# Side-chain replacements in a minibinder designed against an enterobacterial fimbrial protein

The target, a fimbrial protein from Enterobacterales, had this sequence: MFRIGLIASACFAAVGVSNAASTGTIEFKGSITASTCSVAIDGKGADGNGIVNMPESSVSDFTTATTSGRTEFNLVLTGCTITAPDTQVGAFFESGANVDTTTGRLINTGTATGVSLQLLDSSANVINVGDAGQKNDGQFIIPDAGGGTLPYSVEYYKDADGTLAGGTVEGTVVYSLMYK

The starting design, a 94-residue minibinder, had this sequence: MSAPELLLKVLEAVMLALQMAGPDEREAVRELSKKVAYYYENPEEFTPEGREEVREEAERLLRESKNPSVRRKLEEFLEYLEAYEEEVAREENQ

A model of the two together, with the target as the first chain:
Amino acid sequence: MFRIGLIASACFAAVGVSNAASTGTIEFKGSITASTCSVAIDGKGADGNGIVNMPESSVSDFTTATTSGRTEFNLVLTGCTITAPDTQVGAFFESGANVDTTTGRLINTGTATGVSLQLLDSSANVINVGDAGQKNDGQFIIPDAGGGTLPYSVEYYKDADGTLAGGTVEGTVVYSLMYK
Amino acid sequence: MSAPELLLKVLEAVMLALQMAGPDEREAVRELSKKVAYYYENPEEFTPEGREEVREEAERLLRESKNPSVRRKLEEFLEYLEAYEEEVAREENQ
């Protein structure tokens, strides 16, 4: 018969260890950069704002597809002041009132129903808007000659819930530049 | 598209070409990108002579490039530059 009571068992399980861990260390990591770029979008000048006009899609386009109307847009970086020679720059698409945090898509504030807007990078990877993973897995470039171009796209996305019905589609997103 | 919008497209194309360029053509594409970036910030200085110089440089780089992605962006560059010139000419004629 084993000494199952192997006491072994019990007692040792970390008794003191668990209780001793009532204190700990929190590490705060971050950075402040002096790097900056101006941004121009969709021909609206260099104020960092823009409008992306998407083509009209039909409800019937979603019979066999979840997405439609994929439209490219670029963030054109100019006048970059970069403090270190290999600094990478990317866009962080921020969460907000018009972002669905469950899906990472932009909420349609227009009259159409059952549709949202999905953002993608230049490799057609879906961008999870508001998600901190963008800081590591997002699209980055190394500016050269004082700038560079960050290519993205946006598309209509048929929501899993709700009824798809025609109407207008409008979405907004706030972005900021990341330097790393 | 307006002239400022077309000039932004010209700049986009050469910046993308530079981002794709390998070591053998990178410096030459960089020099073109610098000129276009300057004219984007100073469009009133982008005279017909400057546009011809930029066109000739882009055409030379297109002929020399063996990189399909760079070649495609230089082709787009030239198309937008021509559209830009047409729009500038239209605006000057009222």

The site lay across strands of the target, including residues A40, N74, V76, T78, G148 and T149, and extended onto loops carrying G43, I141, D144, A145 and G147. The binder met it with two helices. The first presented E5, L8, E12, M15, L16, L18 and Q19, and the second presented R30, K34 and Y40.

All structures and binding effects described here came from computation, not from experiment. Each candidate was made from, and compared with, the best design at that point, called the template.

## 1. Replacements at positions 5, 19 and 41

The first candidate carried E to A at position 5, Q to E at position 19 and E to P at position 41, and was predicted to bind the target less readily. In the template, E5 rested against target G43, while Q19 lay against target I141 and T149 and formed a hydrogen bond to the T149 backbone. Binder E41 only grazed target T78.

The candidate could not be placed on the target with confidence. Glutamate lacks the amide hydrogen donor of glutamine, and proline tends to disrupt a helix, but the loss could not be assigned to any one replacement. The starting design remained the template.

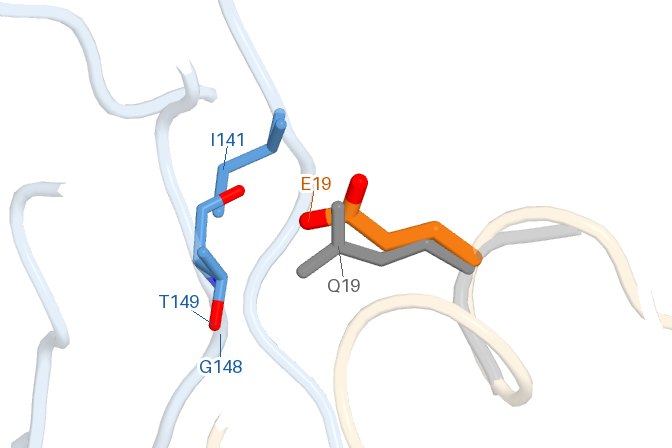
The replacement of Q by E at position 19, laid onto the template's pose near I141, G148 and T149, with the old side chain gray, the new one orange and target residues blue. Here and below, any dashes link polar atoms that lie close in one sampled model; some don't hold up in repeat predictions, and the text doesn't count them.

## 2. Replacement at position 16

Changing L to R at position 16 yielded a binder that was modelled as looser than the template, and it was set aside. The leucine, in the first helix, had lain against target T149, whereas no reliable bound arrangement emerged with arginine. A long, charged side chain was probably a poor substitute for a nonpolar one against this uncharged strand residue.

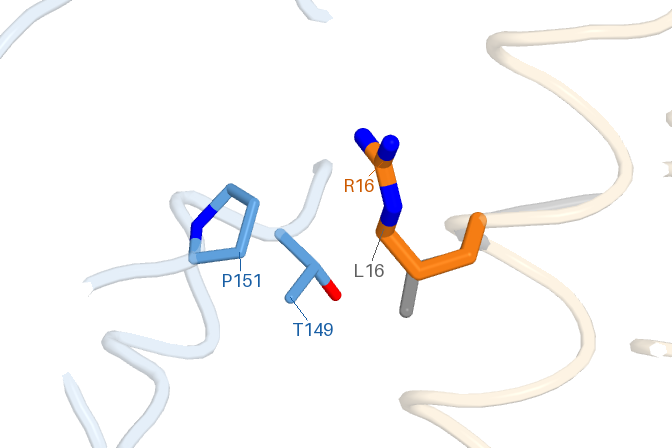
The replacement of L by R at position 16, laid onto the template's pose near target T149 and P151.

## 3. Replacement at position 34

The variant with K to M at position 34 was expected to bind about as well as the template. Both side chains reached from the second helix to target A145, suggesting that this contact relied on the length of the side chain more than on its charge. A salt bridge also appeared between binder E5 and target K44, without any net benefit. The template kept its lysine.

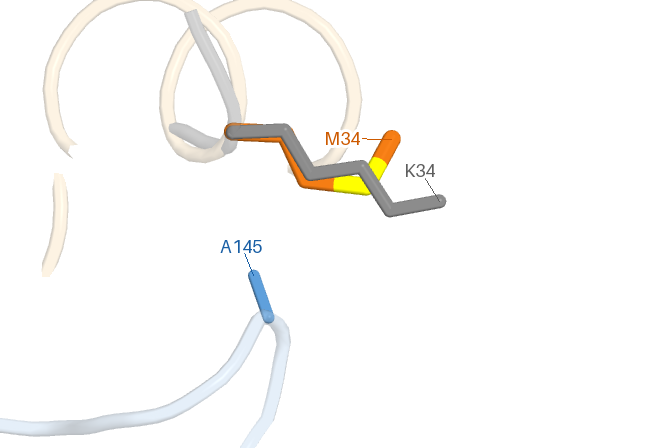
The replacement of K by M at position 34, beside target A145.

## 4. Replacement at position 30

With R to F introduced at position 30, the predicted affinity fell. The arginine, also in the second helix, had leaned on target D144 and formed a salt bridge with it. The phenylalanine candidate had no dependable position on the target. An aromatic ring cannot balance the charge of a carboxylate, so loss of the ion pair was the likely cause, and R30 was retained.

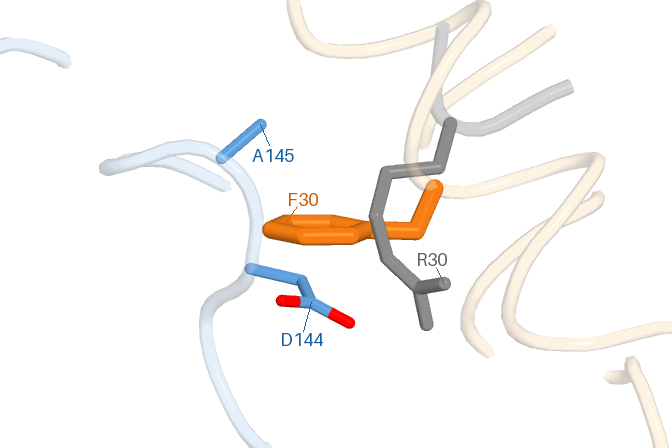
The replacement of R by F at position 30, with target D144 and A145.

## 5. Replacement at position 8

Introduced into the template, L to Q at position 8 produced a computed loss in binding and was not kept. The leucine had fitted against target A40, G43 and V76, a patch of small or nonpolar residues. With glutamine, the binder's placement became uncertain. Covering a polar amide costs it hydrogen bonds to water, which this patch probably could not repay.

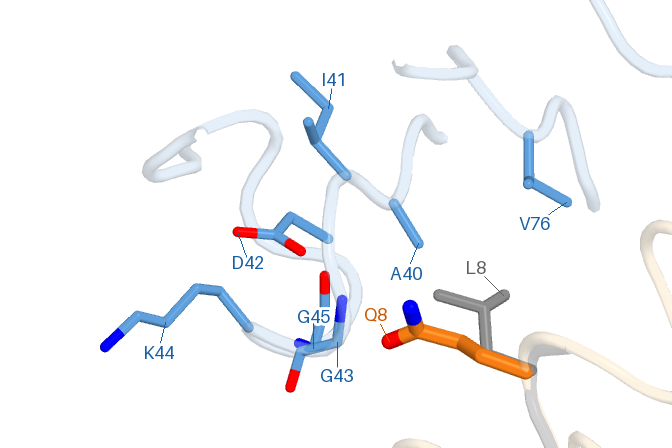
The replacement of L by Q at position 8, laid onto the template's pose near target A40, G43 and V76.

## 6. Replacement at position 8

The binder was altered by L to E at position 8, and its predicted grip on the target loosened. Again, no convincing complex took the place of the one in which leucine covered target A40, G43 and V76. A carboxylate is harder still to strip of water than an amide, and target D42 was nearby to repel it. Since neutral glutamine had also lost ground, polarity seemed the common difficulty. The template was unchanged.

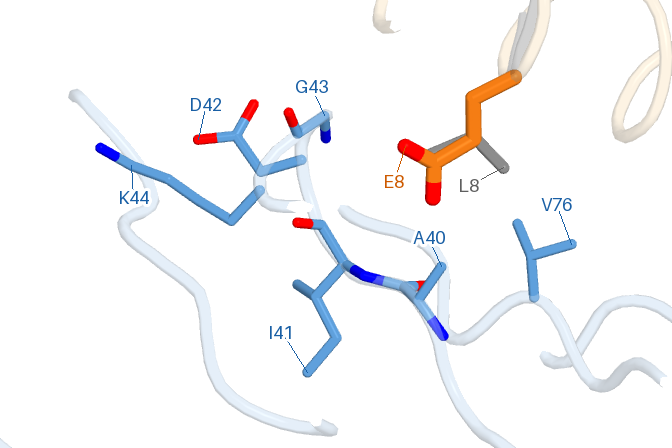
The replacement of L by E at position 8, laid onto the template's pose near target A40, D42, G43 and V76.

## 7. Replacement at position 19

Given Q to H at position 19, the binder was predicted to engage the target less readily, so the glutamine stayed. It had combined contact with target I141 and T149 with a hydrogen bond to the T149 backbone, while the histidine candidate gave no trustworthy binding geometry. Histidine can also form hydrogen bonds, but its rigid ring may have been unable to offer one at the same distance and angle.

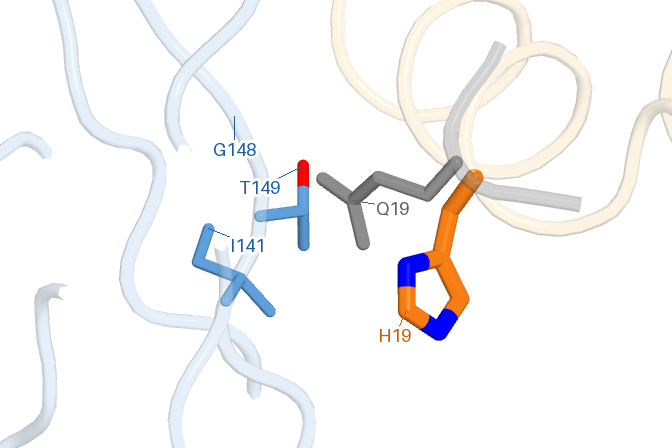
The replacement of Q by H at position 19, with target I141, G148 and T149.

## 8. Replacement at position 19

Applying Q to S at position 19 yielded a looser binder in the calculations, and this too was discarded. The complex could not be modelled with confidence. Serine is polar but probably too short to reach target I141 or the T149 backbone as glutamine had. Together with the histidine result, this suggested that the position needed a particular reach and shape as well as polarity.

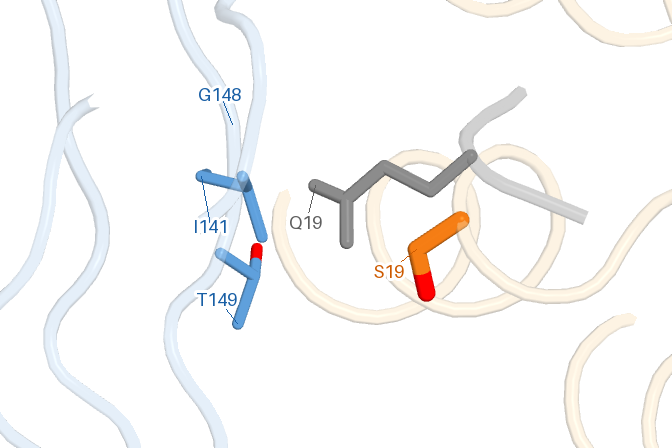
The replacement of Q by S at position 19, with target I141, G148 and T149.

## 9. Replacement at position 15

The variant with M to H at position 15 was predicted to bind far better. Methionine had simply rested on target G147 and G148, where a loop runs into a strand. Histidine kept those contacts, extended them to T149, and formed hydrogen bonds with T149 and with the backbone of G146 and G148. Elsewhere, binder A37 came against target G146, and binder Q19 ceased to press on T149.

Glycines leave their backbone unusually accessible. The imidazole ring could lie close against this stretch and satisfy polar groups that methionine had only covered, which plausibly accounted for the gain. This candidate became the template.

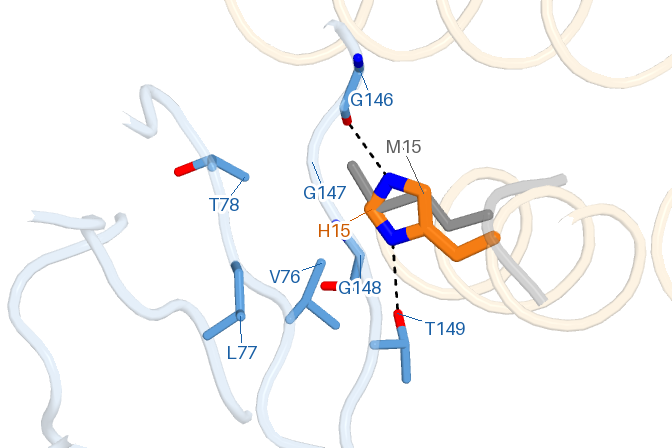
The replacement of M by H at position 15, with target G146, G147, G148 and T149.

## 10. Replacement at position 15

With H to K introduced at position 15, the computed affinity fell sharply. Histidine had been hydrogen-bonded to target G146, G148 and T149, but the lysine candidate found no credible seat on the target. Lysine can donate hydrogen bonds, though only from a charged group at the end of a flexible chain, and it probably could not reproduce the ring's close fit. H15 was retained.

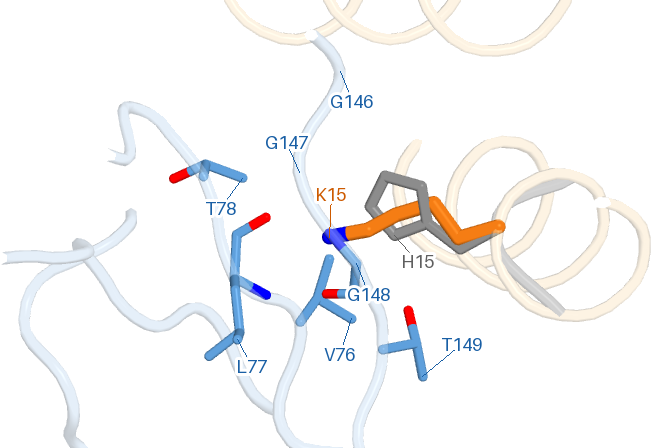
The replacement of H by K at position 15, laid onto the template's pose near target G146, G147, G148 and T149.

## 11. Replacement at position 15

Placed in the template, H to D at position 15 produced a large predicted loss in binding, and again the bound arrangement was unresolved. Aspartate is short, normally charged and unable to donate a hydrogen bond to a backbone carbonyl. Across the residues tried here, the surface from target G146 to T149 appeared to disfavor either charge, to accept methionine, and to prefer a ring capable of hydrogen bonding. The template kept its histidine.

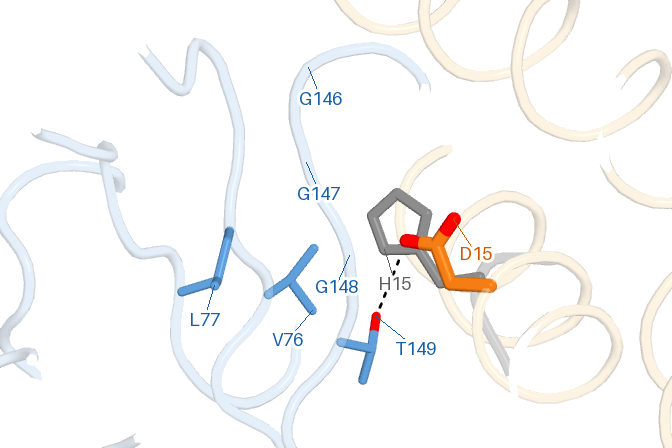
The replacement of H by D at position 15, with target G146, G147, G148 and T149.

## 12. Replacement at position 40

The binder was altered by Y to L at position 40, and its modelled hold on the target became much looser. Tyrosine had reached from the second helix to lie on target T78, which leucine scarcely met. The hydrogen bond from binder H15 to the target G146 backbone also disappeared, as did the contact of binder A37 with G146. The larger aromatic side chain may therefore have steadied the binder beyond its own point of contact. Y40 was kept.

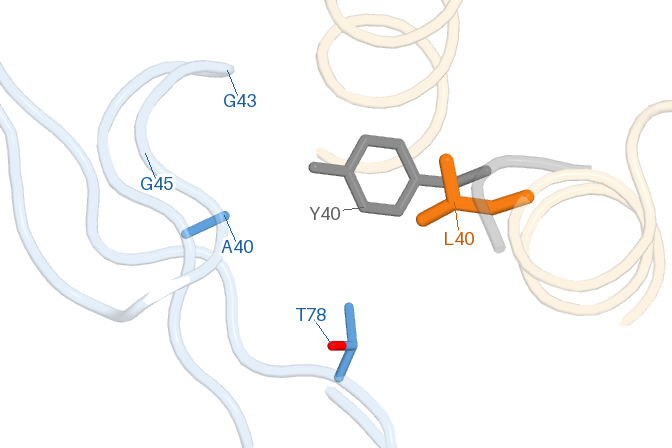
The replacement of Y by L at position 40, with target A40, G43, G45 and T78.

## 13. Replacements at positions 5, 12 and 18

Carrying E to V at position 5, E to M at position 12 and L to Q at position 18, the binder was expected to bind the target less readily. V5 made no lasting contact, whereas E5 had touched target G43. M12 lay against target D42, N74 and V76 but lacked the hydrogen bond that E12 had made to N74. Q18 rested on target D144, as leucine had.

Binder K9 gained a salt bridge with target D42, and binder L8 lost contact with G43. These mixed changes did not identify which replacement was costly, and none was carried forward.

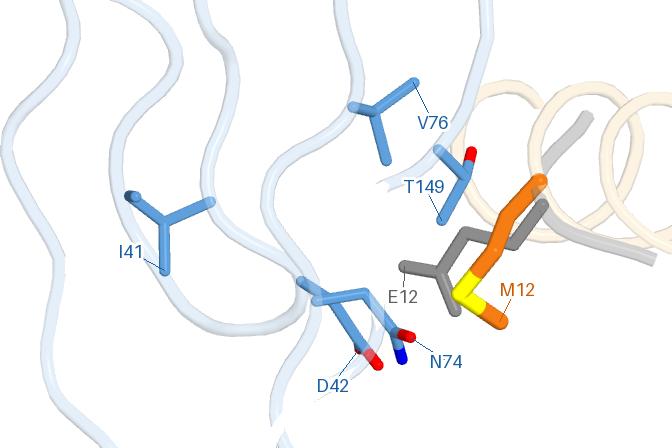
The replacement of E by M at position 12, with target D42, N74 and V76.

## 14. Replacement at position 8

Changing L to H at position 8 yielded a binder predicted to be looser than the template. Leucine, in this template, touched target A40, D42, G43 and V76. Histidine touched A40, I41, G43 and V76 and added a hydrogen bond to the I41 backbone. However, binder H15 lost its bond to target G146 and its contact with G147, and binder A37 parted from G146.

The new hydrogen bond thus seemed to come at the expense of fit further along the interface. As with glutamine and glutamate, a polar residue served less well here than leucine, which was retained.

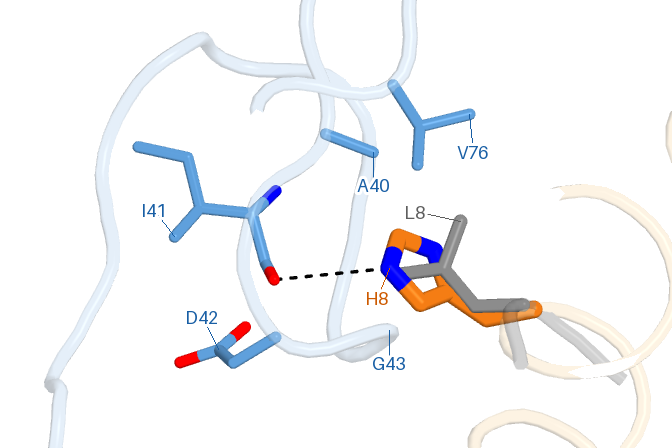
The replacement of L by H at position 8, with target A40, I41, D42, G43 and V76.

## 15. Replacement at position 12

The variant with E to V at position 12 was predicted to bind better. Glutamate had contacted target N74 and V76 and formed a hydrogen bond to N74, whereas valine sat against D42 and V76. Binder K9 formed a salt bridge with target D42, while binder L8 lost contact with G43 and binder L11 with V76.

Removing a negative charge near D42 and placing a compact nonpolar group on V76 may have outweighed the lost hydrogen bond. The same salt bridge had appeared with methionine in candidate 13, where two other replacements obscured any benefit. The valine candidate became the template.

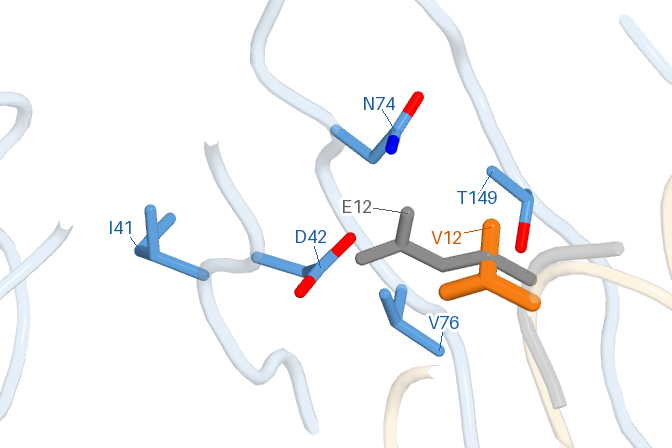
The replacement of E by V at position 12, with target D42, N74 and V76.

## 16. Replacement at position 6

With L to I introduced at position 6, the computed affinity held roughly steady. Although the position lay in the first helix, neither side chain made a persistent contact with the target. Little effect would be expected from exchanging similar residues outside the interface, and the template kept its leucine.

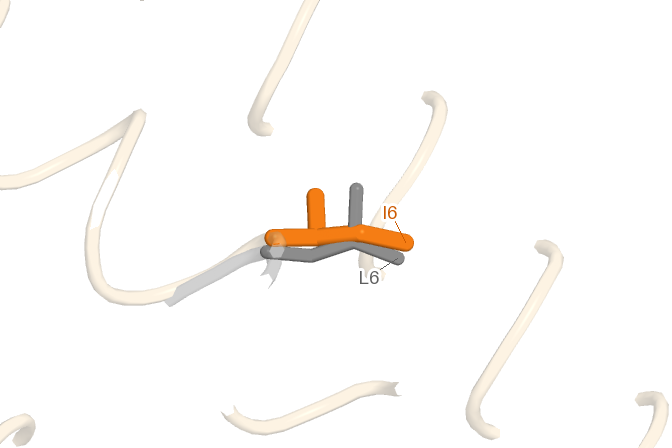
The replacement of L by I at position 6, with no target residue close enough to be drawn.

## 17. Replacements at positions 16, 33 and 39

Introduced together, L to F at position 16, S to A at position 33 and Y to F at position 39 produced a predicted gain in binding. Leucine had touched only target T149, while F16 spread across N74, T149 and P151. Position 33 merely brushed target A145 before and after, and position 39 had no stable contact in either form. Binder H15 lost its contact with target G147.

A broad nonpolar ring suited the threonine and proline in a way that arginine, in candidate 2, apparently had not. Nevertheless, F16 was not tested alone, and the other replacements could have acted through the binder's own fold. All three were carried forward.

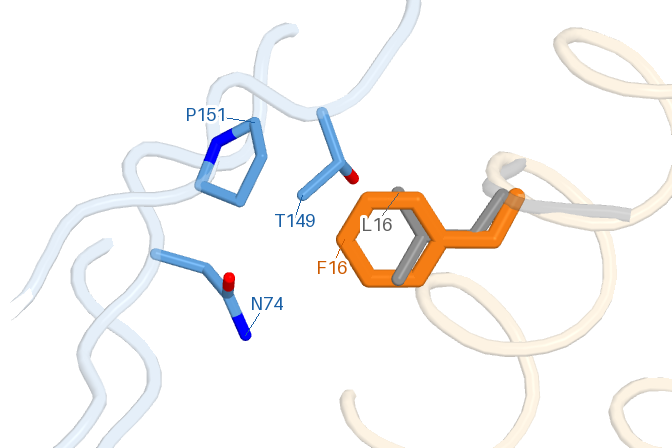
The replacement of L by F at position 16, with target N74, T149 and P151.

## The resulting design and the preferences of the target

Candidate 17 was the best design overall, and had this sequence: MSAPELLLKVLVAVHFALQMAGPDEREAVRELAKKVAYFYENPEEFTPEGREEVREEAERLLRESKNPSVRRKLEEFLEYLEAYEEEVAREENQ

It differed from the start by V12, H15, F16, A33 and F39. It was predicted to bind far better than the starting design, and its interface was modelled with confidence. In this complex, binder E5 lay against target D47, and binder L11 again touched target V76.

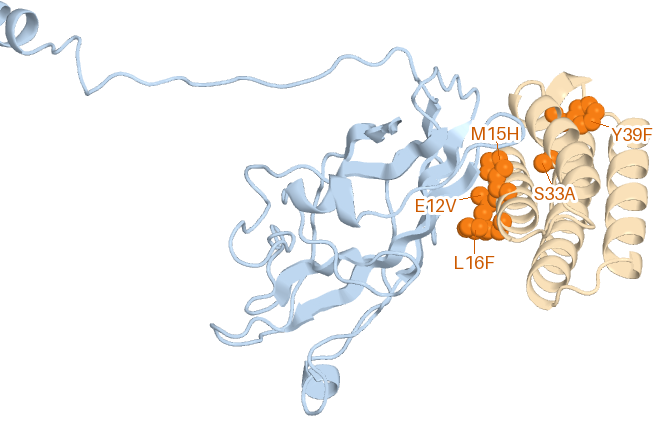
The whole final complex, with the target pale blue, the binder pale orange and the side chains that differ from the start shown as orange spheres.

The predictions favored a first helix that matched polar side chains to the target's exposed backbone and nonpolar ones to the neighboring strand surface. Histidine at binder position 15 brought the largest gain and, in the final complex, formed hydrogen bonds with target T149 and the G148 backbone. Glutamine at 19 supplied the reach to meet I141 and the T149 backbone. Leucine at 8 and valine at 12 covered the area around V76, with K9 paired to target D42. Phenylalanine at 16 extended the contact to P151, although its individual benefit remained unproven.

From the second helix, the predictions favored arginine at 30 to pair with target D144 and a large aromatic residue, tyrosine, at 40 to reach T78. Position 34 accepted either lysine or methionine. They weighed against polar residues at 8, either charge at 15, arginine at 16, histidine or serine at 19, loss of the positive charge at 30 and a smaller side chain such as leucine at 40.